# Mutations in a minibinder against a MaoC dehydratase-like protein

Target, a MaoC dehydratase-like protein from Alphaproteobacteria: MDADGAEAVVRAADAHGVQRSEPRRLLRFDDFRPGTEIARADMEVPAEAAEQLHRAFPDLAAEDASVELTIAMLMRAYTRLVAPRPPGNIHAGQEMRIHRVLTPGERFQARADCIDKETKAGRNWVRFGLVLETAAGPLVDAKMRFVWAQ

Starting minibinder, 93 residues: SKPNTLIVPPLPPVGGGDDDEDEEDAQVAERLRQIFKEGRALLREAQARGDKPLPPLTIIVYAKNFAEKSQRVLEKLKDPKKREKILARARKR

In silico complex, binder last:
């Protein structure tokens, strides 16, 4: 991507606060470019999130580490950044690595990349890399694997 | 067997019926609860060992459509009525 590419010049975040490398009405398999960034956004852990999760899972003590916040924010990052999605995608699996748990009110940047794609046995496989990070470094990195519908 | 690693197996299929989404939501909620509980335990164990640097917590999920299903369930759990319905069904499992 060069400095003058229209899709690569992120002049403003979209209506959802996301800086998209190639804005599209719909993300299609052919649009993914291995090794390139899909989108990024500044995000914040909602101040009420720990209390909401404790109400949902009351047998988990509220004072413990924020593993649940971190997982929830990673999933939210995926759904926000890799968008819009066609119906019918199959999320086949994921690996996430948590280097440090998130706390309520914490600000971070989320970034989604296309790692690779291939057509195998008539199915369109794509892998995304997600990173949640601050100036101090990565908090979470993940690899997510999908069969893409269109 | 690998330290600080949680492997989450696929969810069992839901039975047929008119309330397949309700049963699926309960399965996902229980799976989330187990992931959170086991992830906390692994993190505490690593901290108690005093490892430096602290190894990352690795969670490998094989469950189909986990990202979107987990997000849907977490949003539903914010509403008290939907939360009670999901959790009551999950406890009967």
């Amino acid at each position: 991507m060069d400095a003058d590419g229209a899709e690569a010049v992120v002049r403003a975040a979209d209506a959802h606060g996301v800086q998209r490398s190639e804005p599209r009405r719909l993300l299609r398999f052919d649009d993914f470019r291995p090794g390139t960034e899909i989108a990024r956004a500044d995000m914040e852990v909602p101040a009420e999130a720990a209390e909401q999760l404790h109400r949902a899972f009351p047998d988990l003590a509220a004072e413990d580490a924020s593993v649940e916040l971190t997982i929830a924010m990673l999933m939210r990052a995926y759904t926000r950044l890799v968008a819009p999605r066609p119906p019918g995608n199959i999320h086949a699996g994921q690996e996430m690595r948590i280097h440090r748990v998130l706390t309520p009110g914490e600000r971070f940047q989320a970034r989604a990349d296309c790692i690779d794609k291939e057509t195998k046995a008539g199915r369109n496989w794509v892998r995304f890399g997600l990173v949640l990070e601050t100036a101090a470094g990565p908090l979470v990195d993940a690899k997510m694997r999908f069969v893409w519908a269109q | 067997s690998k330290p600080n690693t949680l492997i989450v197996p696929p969810l069992p299929p839901v039975g047929g019926g008119d309330d397949d989404e309700d049963e699926e939501d309960a399965q996902v909620a229980e799976r989330l609860r187990q992931i959170f509980k086991e992830g906390r335990a692994l993190l505490r164990e690593a901290q108690a060992r005093g490892d430096k640097p602290l190894p990352p917590l690795t969670i490998i999920v094989y469950a189909k459509n986990f990202a979107e299903k987990s997000q849907r369930v977490l949003e539903k759990l914010k509403d008290p009525k939907k939360r009670e319905k999901i959790l009551a069904r999950a406890r009967k499992r």

The site combined a helical face, including target Phe57, Ile71 and Met75, with a strand running from Ile90 to Ile98. The binder laid two helices against that face and paired its backbone with the strand. Nothing here rests on experiment: all structures and effects were computed.

## 1. Gly39 to Tyr

Binder Gly39, in the first helix, only grazed target Val67. Predicted affinity held steady with tyrosine, and the starting sequence remained the working design. The ring packed against target Val67, Ile71 and Ile98, but binder Lys37 and Arg40 lost touch with target Leu60, perhaps offsetting the gain.

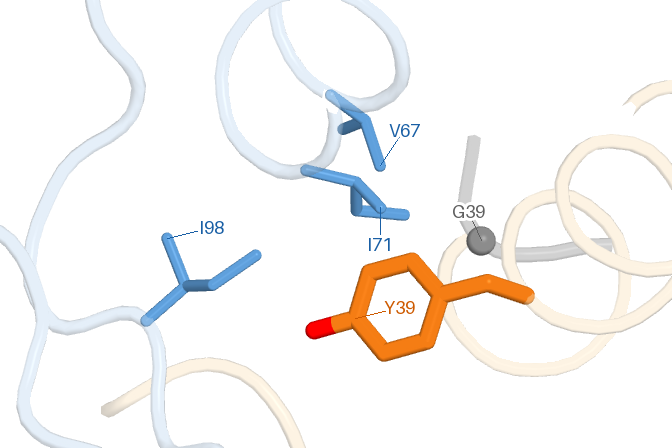
Gly39 to Tyr beside target Val67, Ile71 and Ile98, with the old residue gray, the new one orange and the target blue. These views use one predicted model apiece and draw its polar contacts as dashes; a bond that most other predictions lack is treated as absent in the text.

## 2. Lys37 to Leu and Glu68 to Arg

Binder Lys37 rested on target Leu60, while binder Glu68, in the second helix, formed a salt bridge with target Arg85. The predicted effect was neutral, and neither mutation was kept. Leucine preserved the Leu60 contact and arginine found no stable partner, suggesting that the salt bridge was dispensable in this mutant.

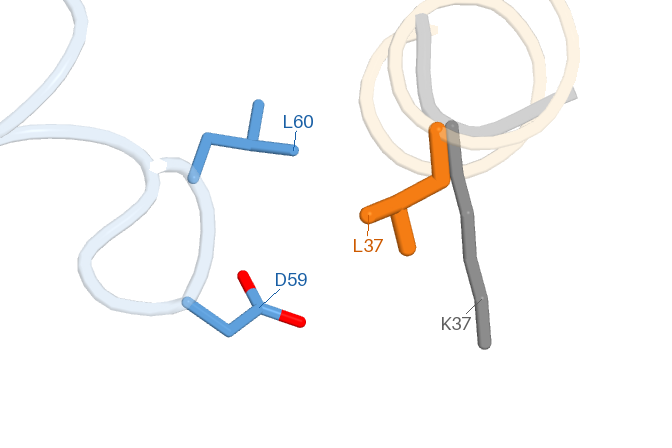
Lys37 to Leu, with target Asp59 and Leu60.

## 3. Ile60 to Lys

Binder Ile60, a strand residue, lay against target Glu95. The mutant was predicted to bind about as tightly and was set aside. Lysine packed on the same glutamate without forming a salt bridge, so its charge apparently added little.

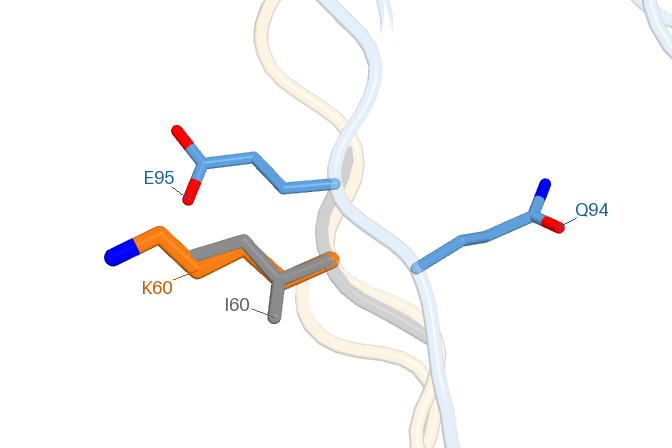
Ile60 to Lys, with target Gln94 and Glu95.

## 4. Leu43 to Phe and Glu75 to Arg

In the first helix, binder Leu43 brushed target Val67 and Val101; Glu75, in the second, had no lasting contact. The modelled interface neither improved nor deteriorated, so the working design stood. Phenylalanine packed more fully on both valines, to no evident benefit, and arginine stayed unengaged.

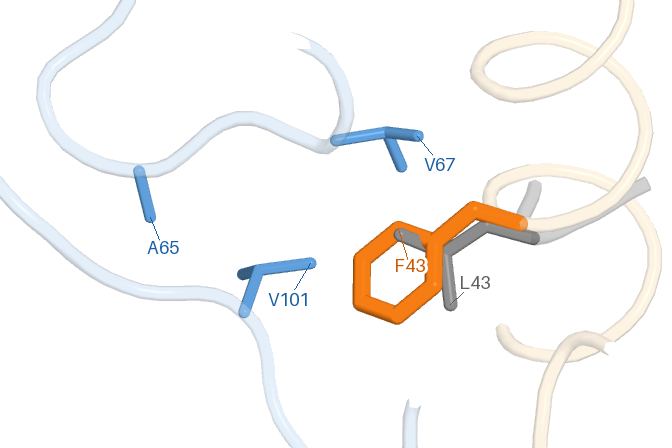
Leu43 to Phe, with target Ala65, Val67 and Val101.

## 5. Leu57 to Met

Binder Leu57 packed on target Val67 and Ile98 and made a backbone hydrogen bond with Ile98. Methionine left predicted affinity essentially unchanged and was not retained. The strand slid along its partner, with binder Met57 now bonding to target Met96 and binder Ile59 to target Gln94. Backbone pairing seemed possible in more than one register.

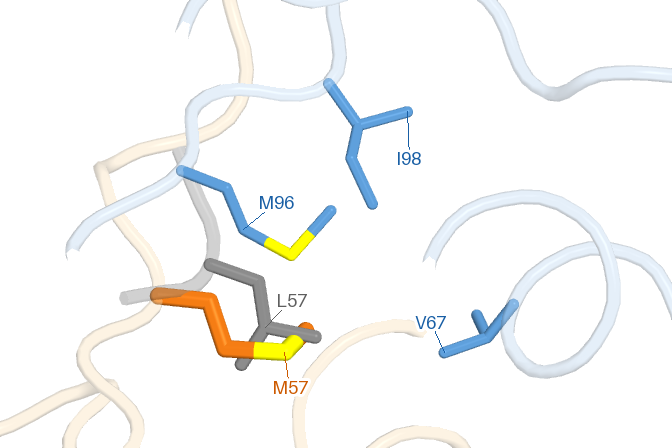
Leu57 to Met, with target Val67, Met96 and Ile98 and the old binder laid onto the new pose.

## 6. Ala29 to Asn

Binder Ala29, in the first helix, sat just within reach of target Phe57. The mutation was computed to be neutral and was dropped. Asparagine made equally little contact, as might be expected at the rim of an interface.

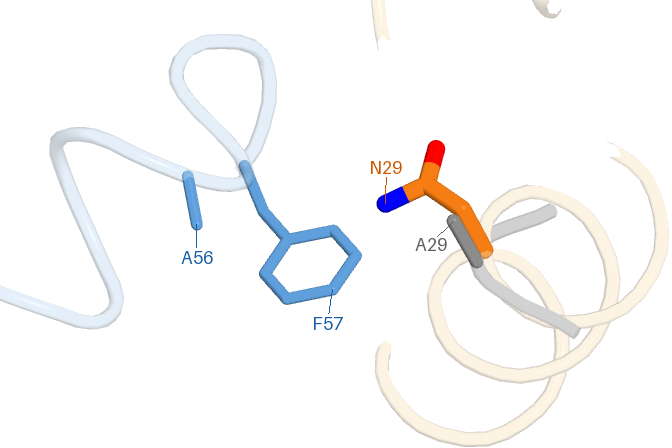
Ala29 to Asn, with target Ala56 and Phe57.

## 7. Leu57 to Glu and Glu75 to Leu

Binder Leu57 lay on target Val67 and Ile98, whereas binder Glu75 had no steady partner. Predicted affinity fell, and both mutations were discarded. Glu57 bonded to the backbone of target Met96, and Leu75 made no stable contact. Methionine had tolerated a similar strand shift, so a charge near hydrophobic residues was a plausible cause, though Leu75 may have contributed.

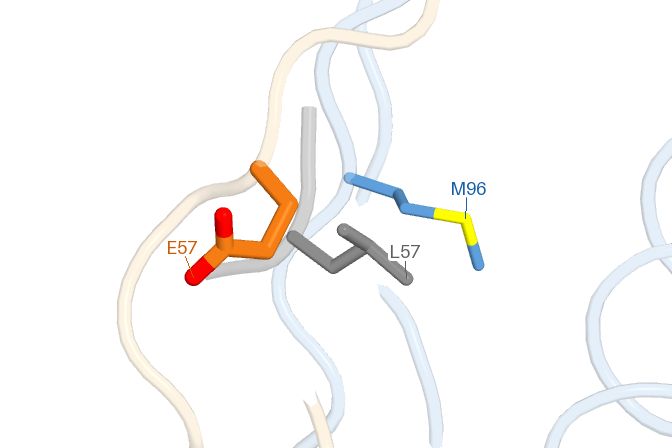
Leu57 to Glu, with target Met96 and the old binder laid onto the new pose.

## 8. Arg33 to Tyr and Leu87 to Asn

Binder Arg33 packed on target Phe57 and formed a salt bridge with Asp59; binder Leu87, in the third helix, skimmed target Ala56. The pair made no appreciable difference to predicted binding and was left behind. Tyrosine lay across target Phe57, Asp59 and Leu60, possibly making up for the lost salt bridge, while asparagine remained peripheral.

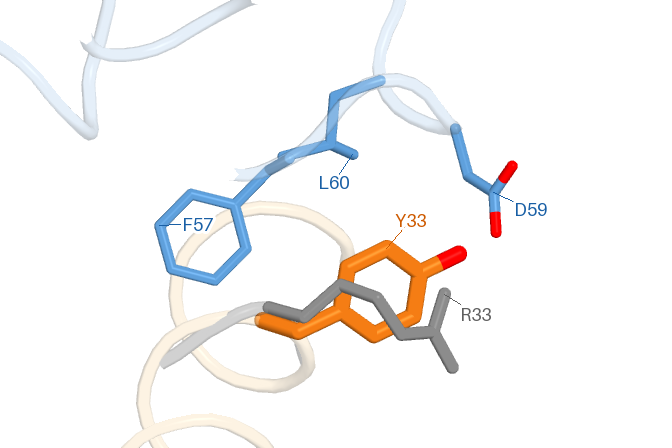
Arg33 to Tyr, with target Phe57, Asp59 and Leu60.

## 9. Arg40 to Lys and Leu87 to Ile

Binder Arg40 touched target Leu60, hydrogen-bonded to the Ala61 backbone and formed salt bridges with Asp64 and Glu68. Binder Leu87 made only glancing contact with target Ala56. Predicted affinity rose, and this mutant became the working design. Lysine paired with target Glu63 and Glu68 and packed on Val67, keeping a positive charge at this acidic patch. Isoleucine still hardly reached Ala56, and this mutant alone could not separate the two effects.

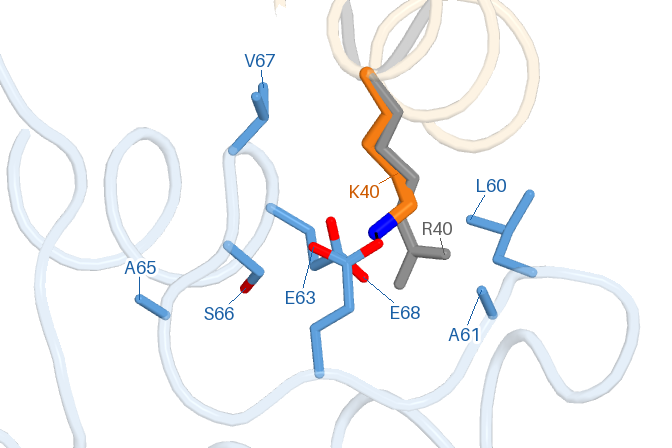
Arg40 to Lys, with target Leu60, Ala61, Glu63 and Ala65 through Glu68.

## 10. Ile59 to Val

From the strand, binder Ile59 packed on target Ile71 and Met96 and paired with the Met96 backbone. The mutant was predicted to bind more weakly, so isoleucine stayed. Valine kept the Met96 contacts but no longer reached Ile71, probably leaving this hydrophobic spot underfilled.

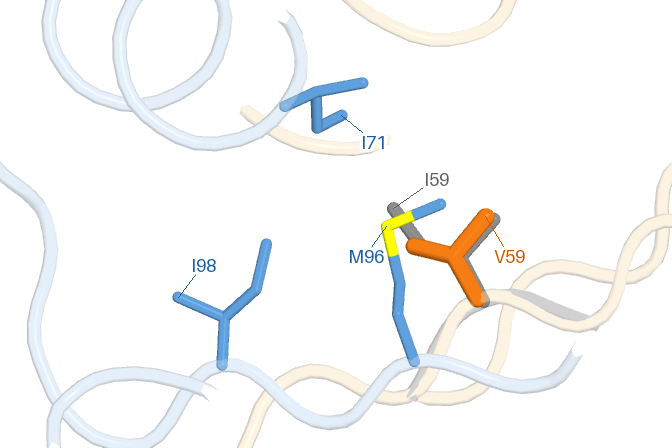
Ile59 to Val, with target Ile71, Met96 and Ile98.

## 11. Lys40 to Arg and Gln71 to Leu

Binder Lys40 bridged target Glu63 and Glu68, and binder Gln71, in the second helix, rested on target Arg76 and Thr79. Predicted binding stayed level, and the pair was not adopted. Arginine kept both salt bridges and regained target Leu60 and Ala61. Leucine added packing on target Met75, while binder Leu74 lost target Ala72. Opposing effects may have cancelled.

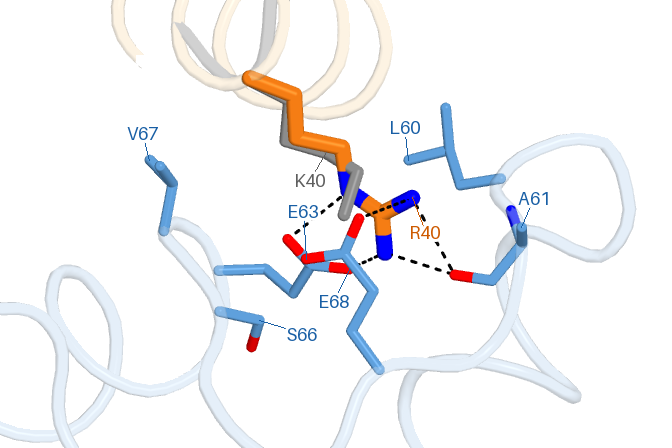
Lys40 to Arg, with target Leu60, Ala61, Glu63, Ser66, Val67 and Glu68.

## 12. Lys40 to Arg

Binder Lys40, which paired with target Glu63 and Glu68 and lay on Val67, was now mutated alone. The modelled interface improved, giving a new working design that carried Arg40 and Ile87.

Arginine held the same salt bridges, perhaps with better geometry through its broad guanidinium group. Elsewhere, binder Ile35 met target Ile71, binder Leu43 met target Val67, and the strand shifted, taking binder Leu57 off target Ile98. Comparison with mutant 11 suggested that Leu71 had erased this gain.

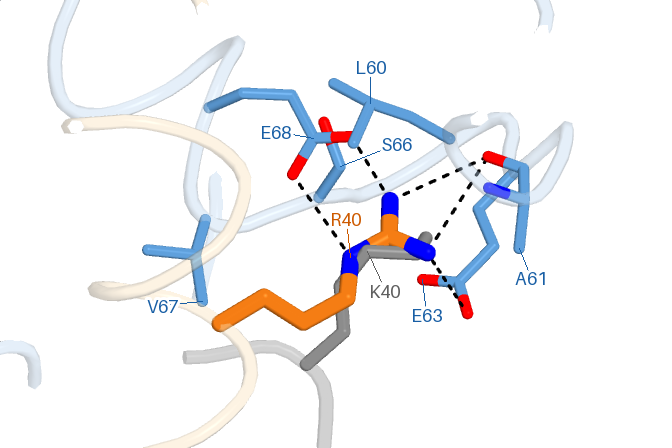
Lys40 to Arg on its own, with target Leu60, Ala61, Glu63, Ser66, Val67 and Glu68.

## 13. Lys64 to Phe

Binder Lys64, in a short strand, lightly touched target Gly88, Asn89 and Ile90. The predicted effect was strongly negative, and lysine was retained. Phenylalanine only brushed target His91, and binder Ile35 lost target Ile71 as the pose changed. The ring may have found nowhere to pack, though the contacts did not explain so large a loss.

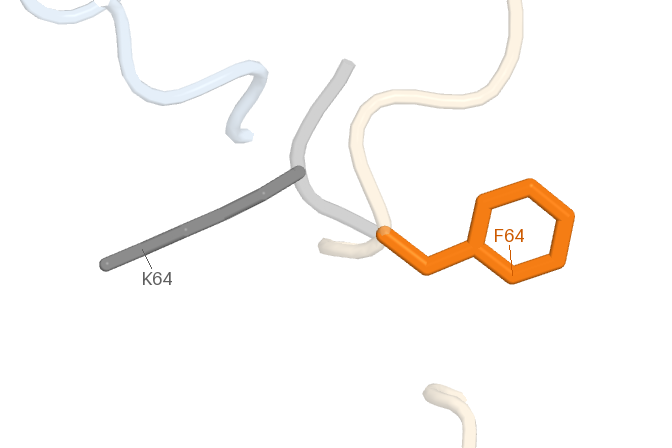
Lys64 to Phe, with the old binder laid onto the new pose and no target residue close enough to draw.

## 14. Leu74 to Met

Binder Leu74, in the second helix, sat loosely among target Leu53, Phe57 and Ala72. Predicted affinity fell sharply, leaving the working design in place. Methionine packed on Leu53, but binder Ile35 and Leu43 lost their hydrophobic contacts and Leu57 returned to target Ile98. The longer side chain may have altered how the whole binder sat.

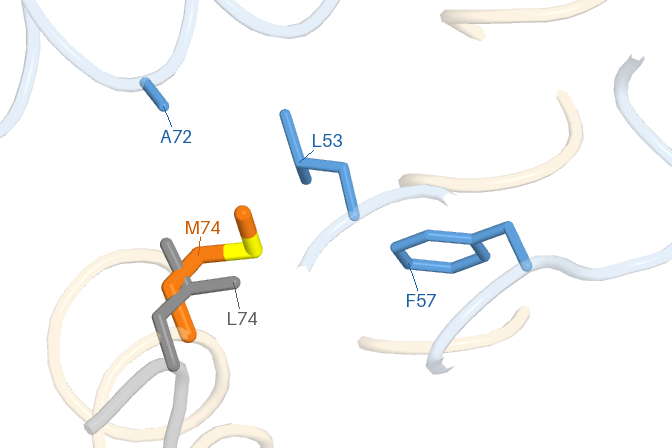
Leu74 to Met, with target Leu53, Phe57 and Ala72.

## 15. Leu54 to Phe and Gln71 to Ile

The backbone of binder Leu54, in a loop, hydrogen-bonded to target Arg97. Binder Gln71 hydrogen-bonded to target Arg76 and the Ala72 backbone. The combination was computed to be highly unfavorable and was rejected. Phenylalanine merely grazed target His99, while isoleucine packed on target Met75 and Arg76 but could not replace the amide's hydrogen bonds. Binder Leu57 also lost its pairing with target Met96. Either mutation could have been responsible.

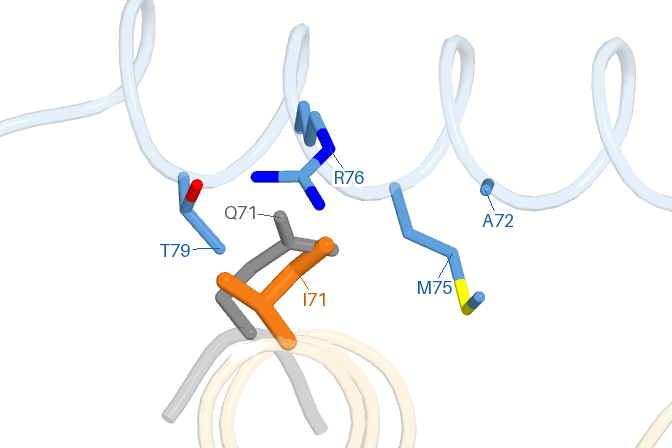
Gln71 to Ile, with target Ala72, Met75, Arg76 and Thr79.

## 16. Ala63 to Gly

Binder Ala63, in the short strand, paired with the backbone of target His91. The modelled interface deteriorated severely, and alanine was kept. Glycine preserved that bond, but binder Tyr62 lost its pairing with target Ala92, and binder Val61 and Ala67 came off target His91 and Met75, respectively. Added flexibility probably loosened this segment.

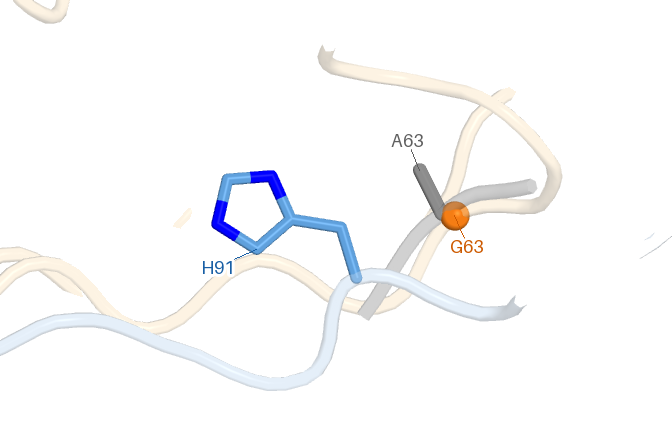
Ala63 to Gly, with target His91.

## The final design

Mutant 12 was the best design overall: SKPNTLIVPPLPPVGGGDDDEDEEDAQVAERLRQIFKEGRALLREAQARGDKPLPPLTIIVYAKNFAEKSQRVLEKLKDPKKREKIIARARKR

With Arg40 restored, it differed from the start only by Leu87 to Ile, yet it had a confidently modelled interface and was predicted to bind far more tightly. Ile87 scarcely touched the target, so its own contacts did not explain the difference.

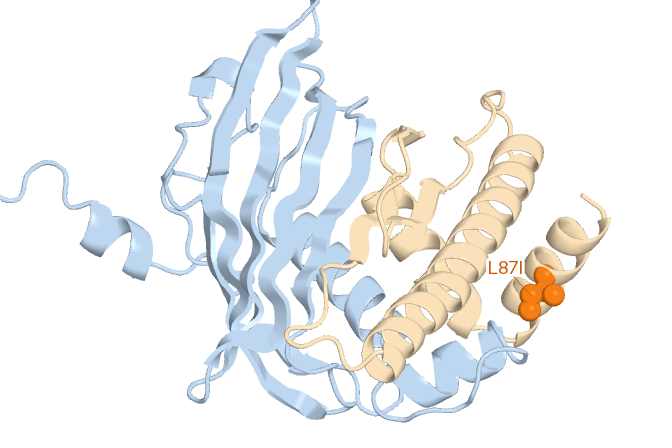
The final complex, with the target pale blue, the binder pale orange and the side chain that differs from the start as orange spheres.

## What this target wants

The predictions favored backbone pairing along target Asn89 to Met96, supplied by binder residues between 57 and 65, with alanine preferred to glycine at 63. Hydrophobic side chains covered the adjoining face: binder Phe36 on target Phe57, Leu60 and Ile71, Leu57 on target Ile71 and Met96, and Phe66 on target Met75. Isoleucine was preferred to valine at binder position 59.

They also favored a positive charge at binder position 40, facing target Glu63 and Glu68, with arginine ahead of lysine alongside Ile87. Glutamine at 71 appeared better suited than an aliphatic residue to target Ala72 and Arg76.

The predictions argued against phenylalanine at binder position 64 and methionine at 74 and, less certainly because they came in pairs, against glutamate at 57 and phenylalanine at 54. Extra aromatic packing at 33, 39 or 43 brought no predicted gain in the mutants tried.